# Minibinder design review: an NADPH-dependent FMN reductase-like target

The target was a bacterial NADPH-dependent FMN reductase-like domain-containing protein.

Target sequence: MKLMIIWGSTRQERKGGPVAYWVKSVAKRDKRFDKVDFVDLRELNLPFYDEPVDAFSIAKPEDYTSPEGQAWAERVIKSDAVILVTPEYNHGPPAVLKNALDYVGNPWIDKPVGLISYGGRVGGARAIEQLRSITIELGLINVANAIHFVRFSRTFESGEEPSEVSNESLQKMFSEIIRLHTAFSKP

Starting binder: SSEEDEDGDWSPEEEEEFAFQMMQLIEEVAAMYGVDLEGEDENEEDRDLREDLRKGYEMLEEVLARRAQ

A model of the two together, with the target as the first chain:
Amino acid sequence: MKLMIIWGSTRQERKGGPVAYWVKSVAKRDKRFDKVDFVDLRELNLPFYDEPVDAFSIAKPEDYTSPEGQAWAERVIKSDAVILVTPEYNHGPPAVLKNALDYVGNPWIDKPVGLISYGGRVGGARAIEQLRSITIELGLINVANAIHFVRFSRTFESGEEPSEVSNESLQKMFSEIIRLHTAFSKP
Amino acid sequence: SSEEDEDGDWSPEEEEEFAFQMMQLIEEVAAMYGVDLEGEDENEEDRDLREDLRKGYEMLEEVLARRAQ
């Protein structure tokens, strides 16, 4: 199956690069993924959505008035599932991530979505919960287990414990994405 | 609600803890697939993995280098 990974921030001193490349590197070694499309929203550089109609009313990529909208819709159509890697800005996702999601309508439907966040003492959990509402409305199928990179203030007394985030936790998210895709792809 | 949950307001200590956490995950991936982060690889698959892992790892080394200054 084809996995899209969206690195969901663009600010100059963004901190999510190591998380995004970690997800990419593990996904590219998972043979269940034929293709990994790594989308850096800074490089994608979508303008604010300004089509004259709602994105769910656009039947095919050729119907976008902008080349950027057409190209983005084509990339989403080619993906079978998506993982969002995001910071939390003001309790929510970055505006650029919301815009990228808003650009496309029907092509989101029935794609599994995995949610990975970082930042703050709650590891971006509030942004994740807003994204669940957004992705549900778009017809994406949420993987129940999100991954949150919580900032540790100190090490544990008995020595450093691995964070709850592990390579196993990422691989479990991949397995759920595969399971959900299989369930929605076949009668 | 907490102001401490805002992105970009990470203390130097919090940045360092995040960097060590991510470095550990990256090193585990490298070990899992037998890829040396500092080496060179003969096949395309191992070279591609090393390149992606190194991009993340180098960003983290920059964080730690700034802390040492």

All structures and binding outcomes here were predicted, and none was measured.

## Trial 1: D48E

Binder D48, in helix 2, only grazed target K28. The model indicated that D48E strengthened the interface, and this design became the reference. E48 formed a salt bridge with K28, while binder D52 lost its own. The extra methylene probably brought the carboxylate within better reach of the lysine.

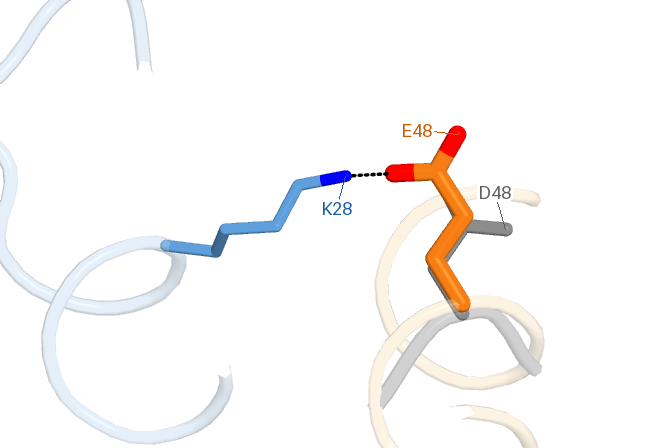
D48E beside target K28, with the old side chain gray, the new one orange and the target blue. Only one of the repeated predictions is pictured each time, with dashes for its possible hydrogen bonds; the description keeps to bonds found in a majority of the models.

## Trial 2: D5Q+W10Q+D46Y

In the binder's opening loop, D5 brushed target residues E88 to H91, and W10 rested on target K15, G119 and R151. D46, in helix 2, paired with target R29. With these mutations, predicted binding came out far weaker than for the reference. The binder could not be placed reliably. Losing the tryptophan's broad packing surface was a plausible cause, but was not isolated.

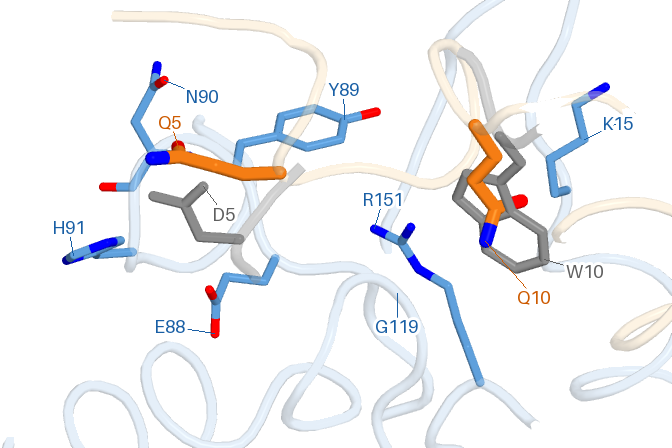
D5Q+W10Q with target K15, E88 to H91, G119 and R151.

## Trial 3: E17K+M22R+E28V

Along helix 1, E17 touched target F152, M22 sat among target P18, V19, W22 and F149, and E28 hydrogen-bonded to target N167. Introduced together, the mutations were a large setback for predicted binding. No dependable complex emerged. Burying arginine's charge in a hydrophobic patch seemed the likeliest problem, although the other mutations may have contributed.

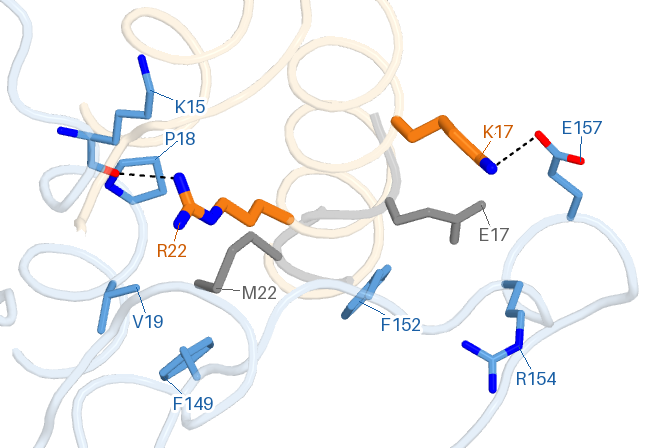
E17K+M22R with target P18, V19, F149 and F152.

## Trial 4: D5S+F20Y+L49M

Binder D5 made only glancing contact, F20 in helix 1 had no stable partner on the target, and L49 in helix 2 lay against target S25 and R29. In the model, the combination strengthened the interface, making it the new reference. M49 kept leucine's partners, while S5 and Y20 made no lasting target contact. Contacts elsewhere were both gained and lost. Flexible methionine may have fitted better, but could not be credited alone.

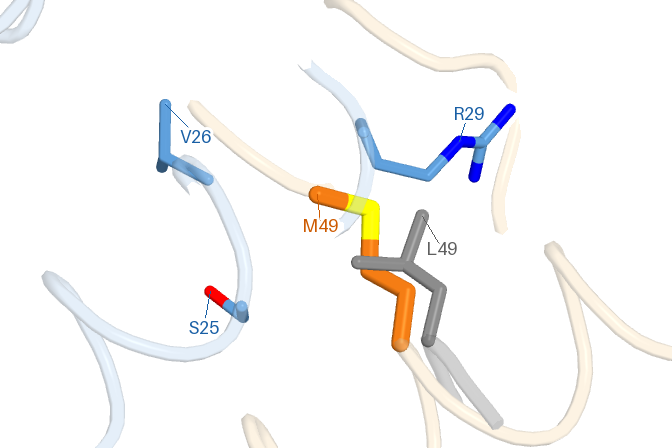
L49M with target S25, V26 and R29.

## Trial 5: S5D+E14D+M49L

Binder S5 had no regular partner, E14 in helix 1 skimmed target R121, F152 and S153, and M49 lay on target S25 and R29. With these mutations, modelled binding came out weaker than for the reference. Yet D14 gained a salt bridge with target R151 and L49 retained both partners, so the contacts did not explain the decline.

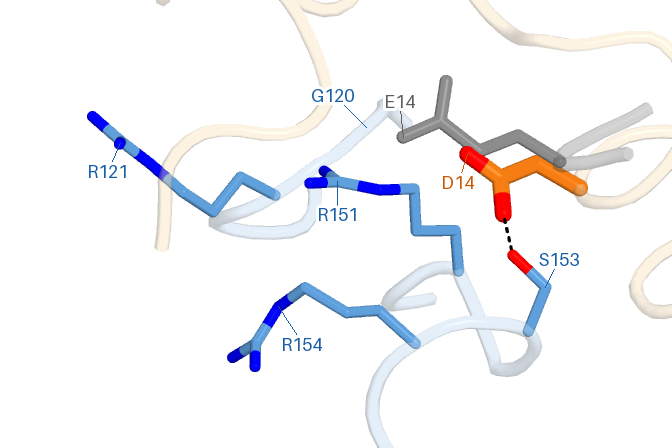
E14D with target R121, R151 and S153.

## Trial 6: E6P+E14K+V35L

The binder's loop residues E6 and V35 lightly touched target E88 and R29, respectively, and E14 lay near target R121. This set was a major setback for predicted binding. The binder's placement became uncertain. Proline may have constrained the loop, or lysine may have been repelled by nearby target arginines.

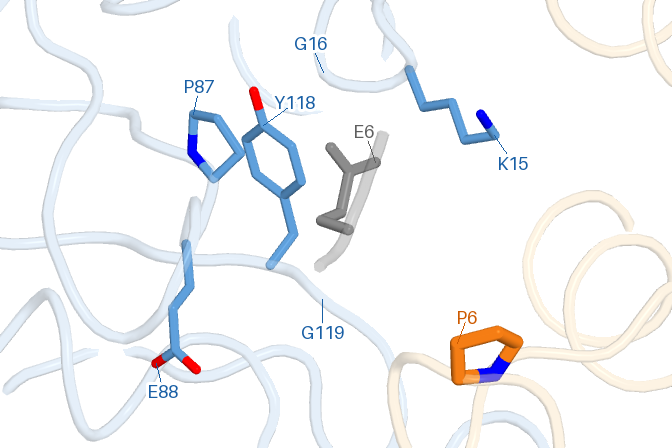
E6P, overlaid on the reference pose, with target K15, E88 and Y118.

## Trial 7: L25I+V29A

In helix 1, L25 packed against target W22, F149 and S166, and V29 against target V26 and N167. The model showed the pair strengthening the interface, and it was carried forward as the reference. I25 met target W22 and V165, with a backbone hydrogen bond to N167, while A29 made little contact. Binder M22 regained target W22, and binder W10 hydrogen-bonded to the backbone of target G120. Changed branching and reduced bulk may together have let the helix settle better.

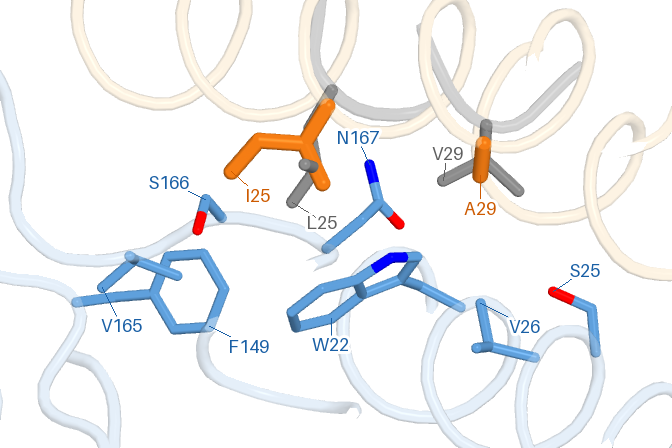
L25I+V29A with target W22, V26, F149, V165 and N167.

## Trial 8: M49E+M59Y

In helix 2, M49 covered target S25 and R29, and M59 covered target G17 and P18. With both replaced, computed binding came out far weaker than for the reference. E49 kept only R29, without a salt bridge, and Y59 kept only P18. Binder D46 also lost its bridge to R29. A charged group and a rigid ring probably followed this surface less well than the methionines had.

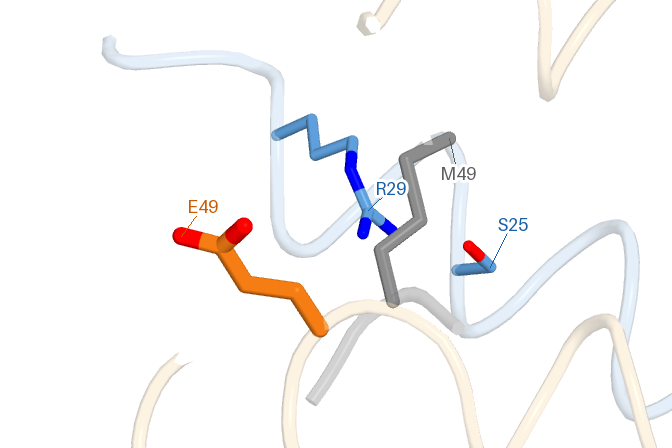
M49E with target S25 and R29.

## Trial 9: D52Y

Binder D52, in helix 2, lay against target K24 and formed a salt bridge with it. Introduced alone, D52Y was a setback for predicted binding. The tyrosine touched target Y21 and K24 and hydrogen-bonded to the lysine, but these contacts apparently did not make up for the lost charge pair.

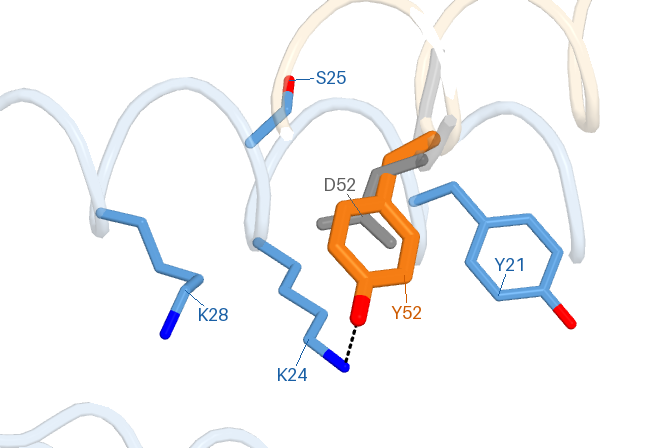
D52Y with target Y21, K24, S25 and K28.

## Trial 10: M49L+K55Y

Binder M49 contacted target S25 and R29, while K55, further along helix 2, leaned on target Y21 near the like-charged K24. According to the model, the mutations weakened the interface. L49 kept the same partners, and Y55 removed the charge conflict and added target G17, but binder W10 lost its hydrogen bond. The local contacts offered no clear explanation.

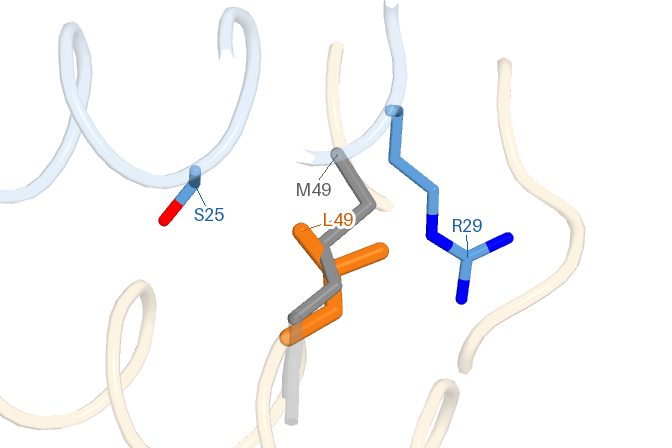
M49L with target S25 and R29.

## Trial 11: Q21Y

Binder Q21, in helix 1, touched target F152 and hydrogen-bonded to target S163. With Q21Y, predicted binding came out about equal to the reference, which was retained. The ring reached target F149, F152 and S163 and hydrogen-bonded to the backbone of V165, perhaps trading one adequate arrangement for another.

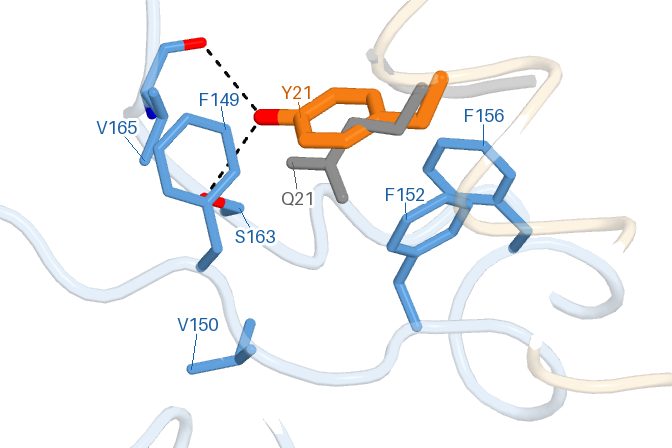
Q21Y with target F149, F152, S163 and V165.

## Trial 12: D46W

Binder D46 formed a salt bridge with target R29. On its own, D46W was a setback for modelled binding. Tryptophan scarcely reached the arginine, and binder Q21 lost its packing against target F152. The cost could have come from the missing charge or from a bulky ring with little to rest on.

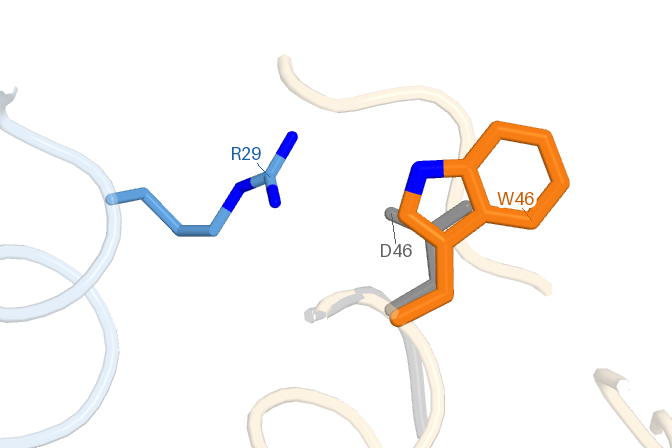
D46W with target R29.

## Trial 13: Q24P+E48D+M49L

Binder Q24, in helix 1, had no persistent target contact, E48 paired with target K28, and M49 lay on target S25 and R29. The model had this combination weakening the interface greatly. D48 lost the salt bridge, L49 kept its partners and P24 gained none. The mutations undid the gain of trial 1, and proline may also have distorted the helix.

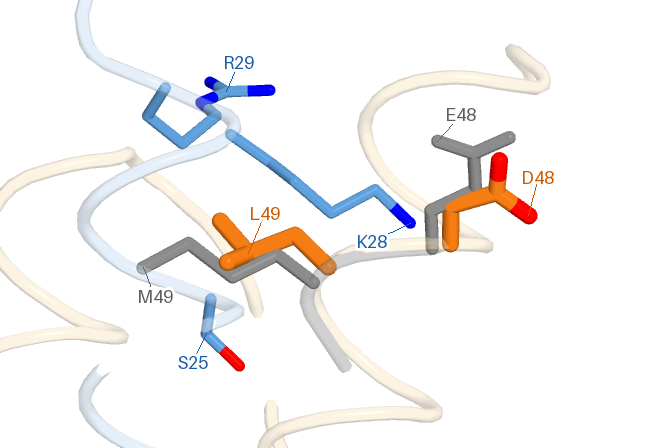
E48D+M49L with target S25, K28 and R29.

## Trial 14: L53F

Binder L53, in helix 2, sat against target S25. With L53F alone, predicted binding came out far weaker than for the reference. Phenylalanine touched target W22 as well as S25, while binder Q21 lost target F152. The ring was probably too large for the space and may have shifted the helices.

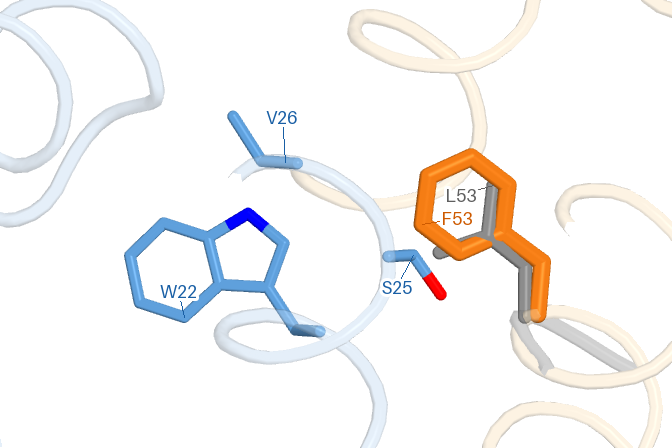
L53F with target W22, S25 and V26.

## Trial 15: E14F+Y20F

Binder E14 rested on target R151, and Y20 had no consistent target contact. The pair was a neutral change for predicted binding and was not kept. F14 spread over target G119, G120 and R151, while F20 remained unengaged. Binder W10 lost its hydrogen bond to G120, possibly offsetting the added packing.

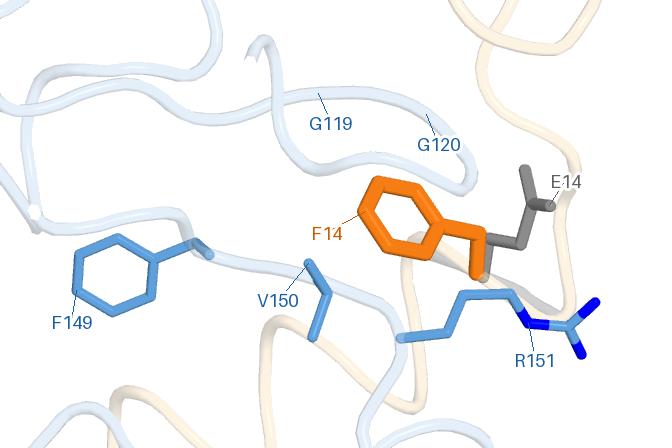
E14F with target G119, G120 and R151.

## Trial 16: D46G

This mutation removed the binder's D46 side chain, which paired with target R29. In the model, D46G left the interface about as strong, and the reference stayed unchanged. Glycine hardly contacted R29, so this salt bridge appeared dispensable, perhaps because binder E45 also paired with the arginine. Tryptophan's bulk or hydrophobicity therefore became the likelier explanation for trial 12.

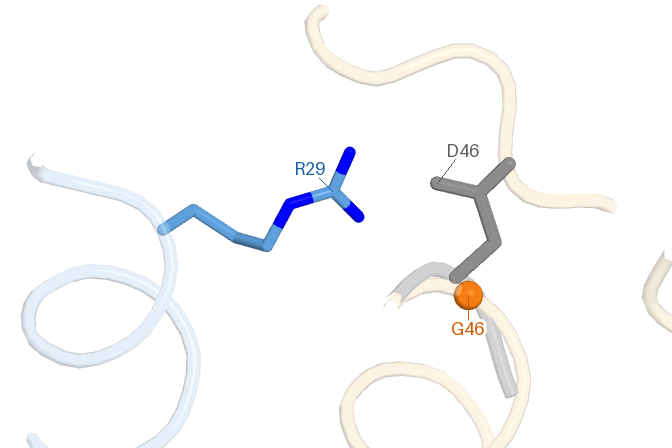
D46G with target R29.

## Trial 17: E16I+M32Q

In helix 1, E16 had no stable target partner, and M32 lay against target N167. With both mutations, computed binding came out level with the reference, and neither was kept. I16 gained no contact, Q32 only brushed target N167 and Q171, and binder W10 lost its hydrogen bond. Neither that bond nor the M32 packing seemed essential.

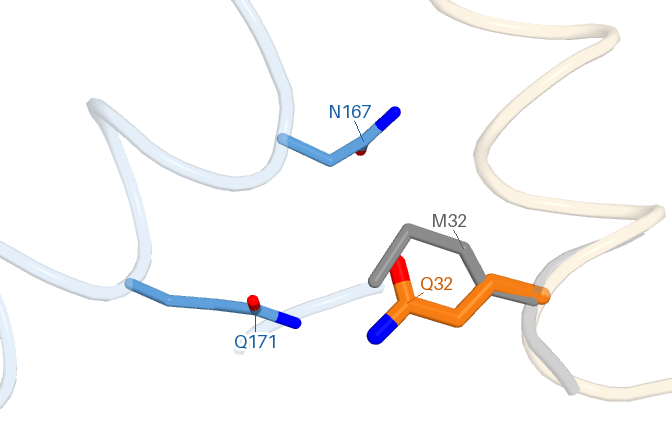
M32Q with target N167 and Q171.

## Final design: D5S+F20Y+L25I+V29A+D48E+L49M

The best design came from trial 7 and included the mutations from trials 1 and 4. Its predicted binding was far better than that of the starting binder, and its interface was modelled with confidence.

Final binder: SSEESEDGDWSPEEEEEFAYQMMQIIEEAAAMYGVDLEGEDENEEDREMREDLRKGYEMLEEVLARRAQ

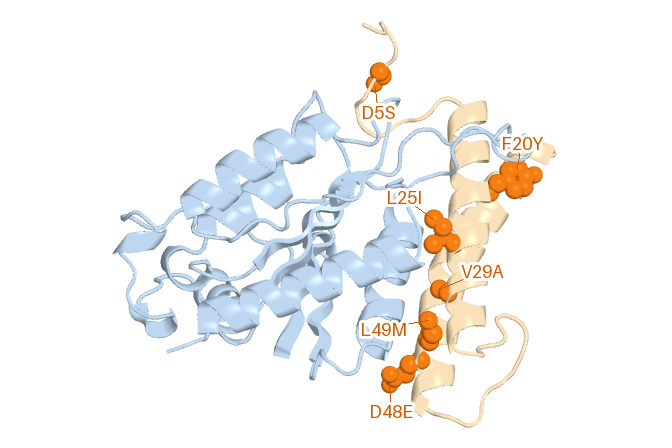
The final complex, with the target pale blue, the binder pale orange and side chains that differ from the start as orange spheres.

## What the predictions favored

The predictions favored a hydrophobic center of closely fitted side chains. On helix 1, F18, M22 and I25 covered target P18, V19, W22, F149 and V165, with a small alanine nearby at binder position 29. On helix 2, L53 met target S25, while M59 and L60 covered target P18. Methionine was the apparent preference at binder position 49: every variant that replaced it fared worse, although each carried other mutations. In the loop, W10 lay over target G119 and G120.

Around that center, the predictions favored acidic side chains facing the target's lysines. Single mutations supported binder E48 opposite target K28 and binder D52 opposite target K24. Binder E15 and E45 also formed salt bridges but were never varied. Binder positions 14, 21, 32 and 46 tolerated some substitutions.

The clearest things to avoid were aromatic rings at binder positions 46, 52 and especially 53. Evidence from combined mutations also argued against charge at 22, lysine at 14, proline at 6 or 24, and loss of W10 or M59. Extra contacts alone did not reliably improve predicted binding, and matching the size and charge of each site appeared to matter more.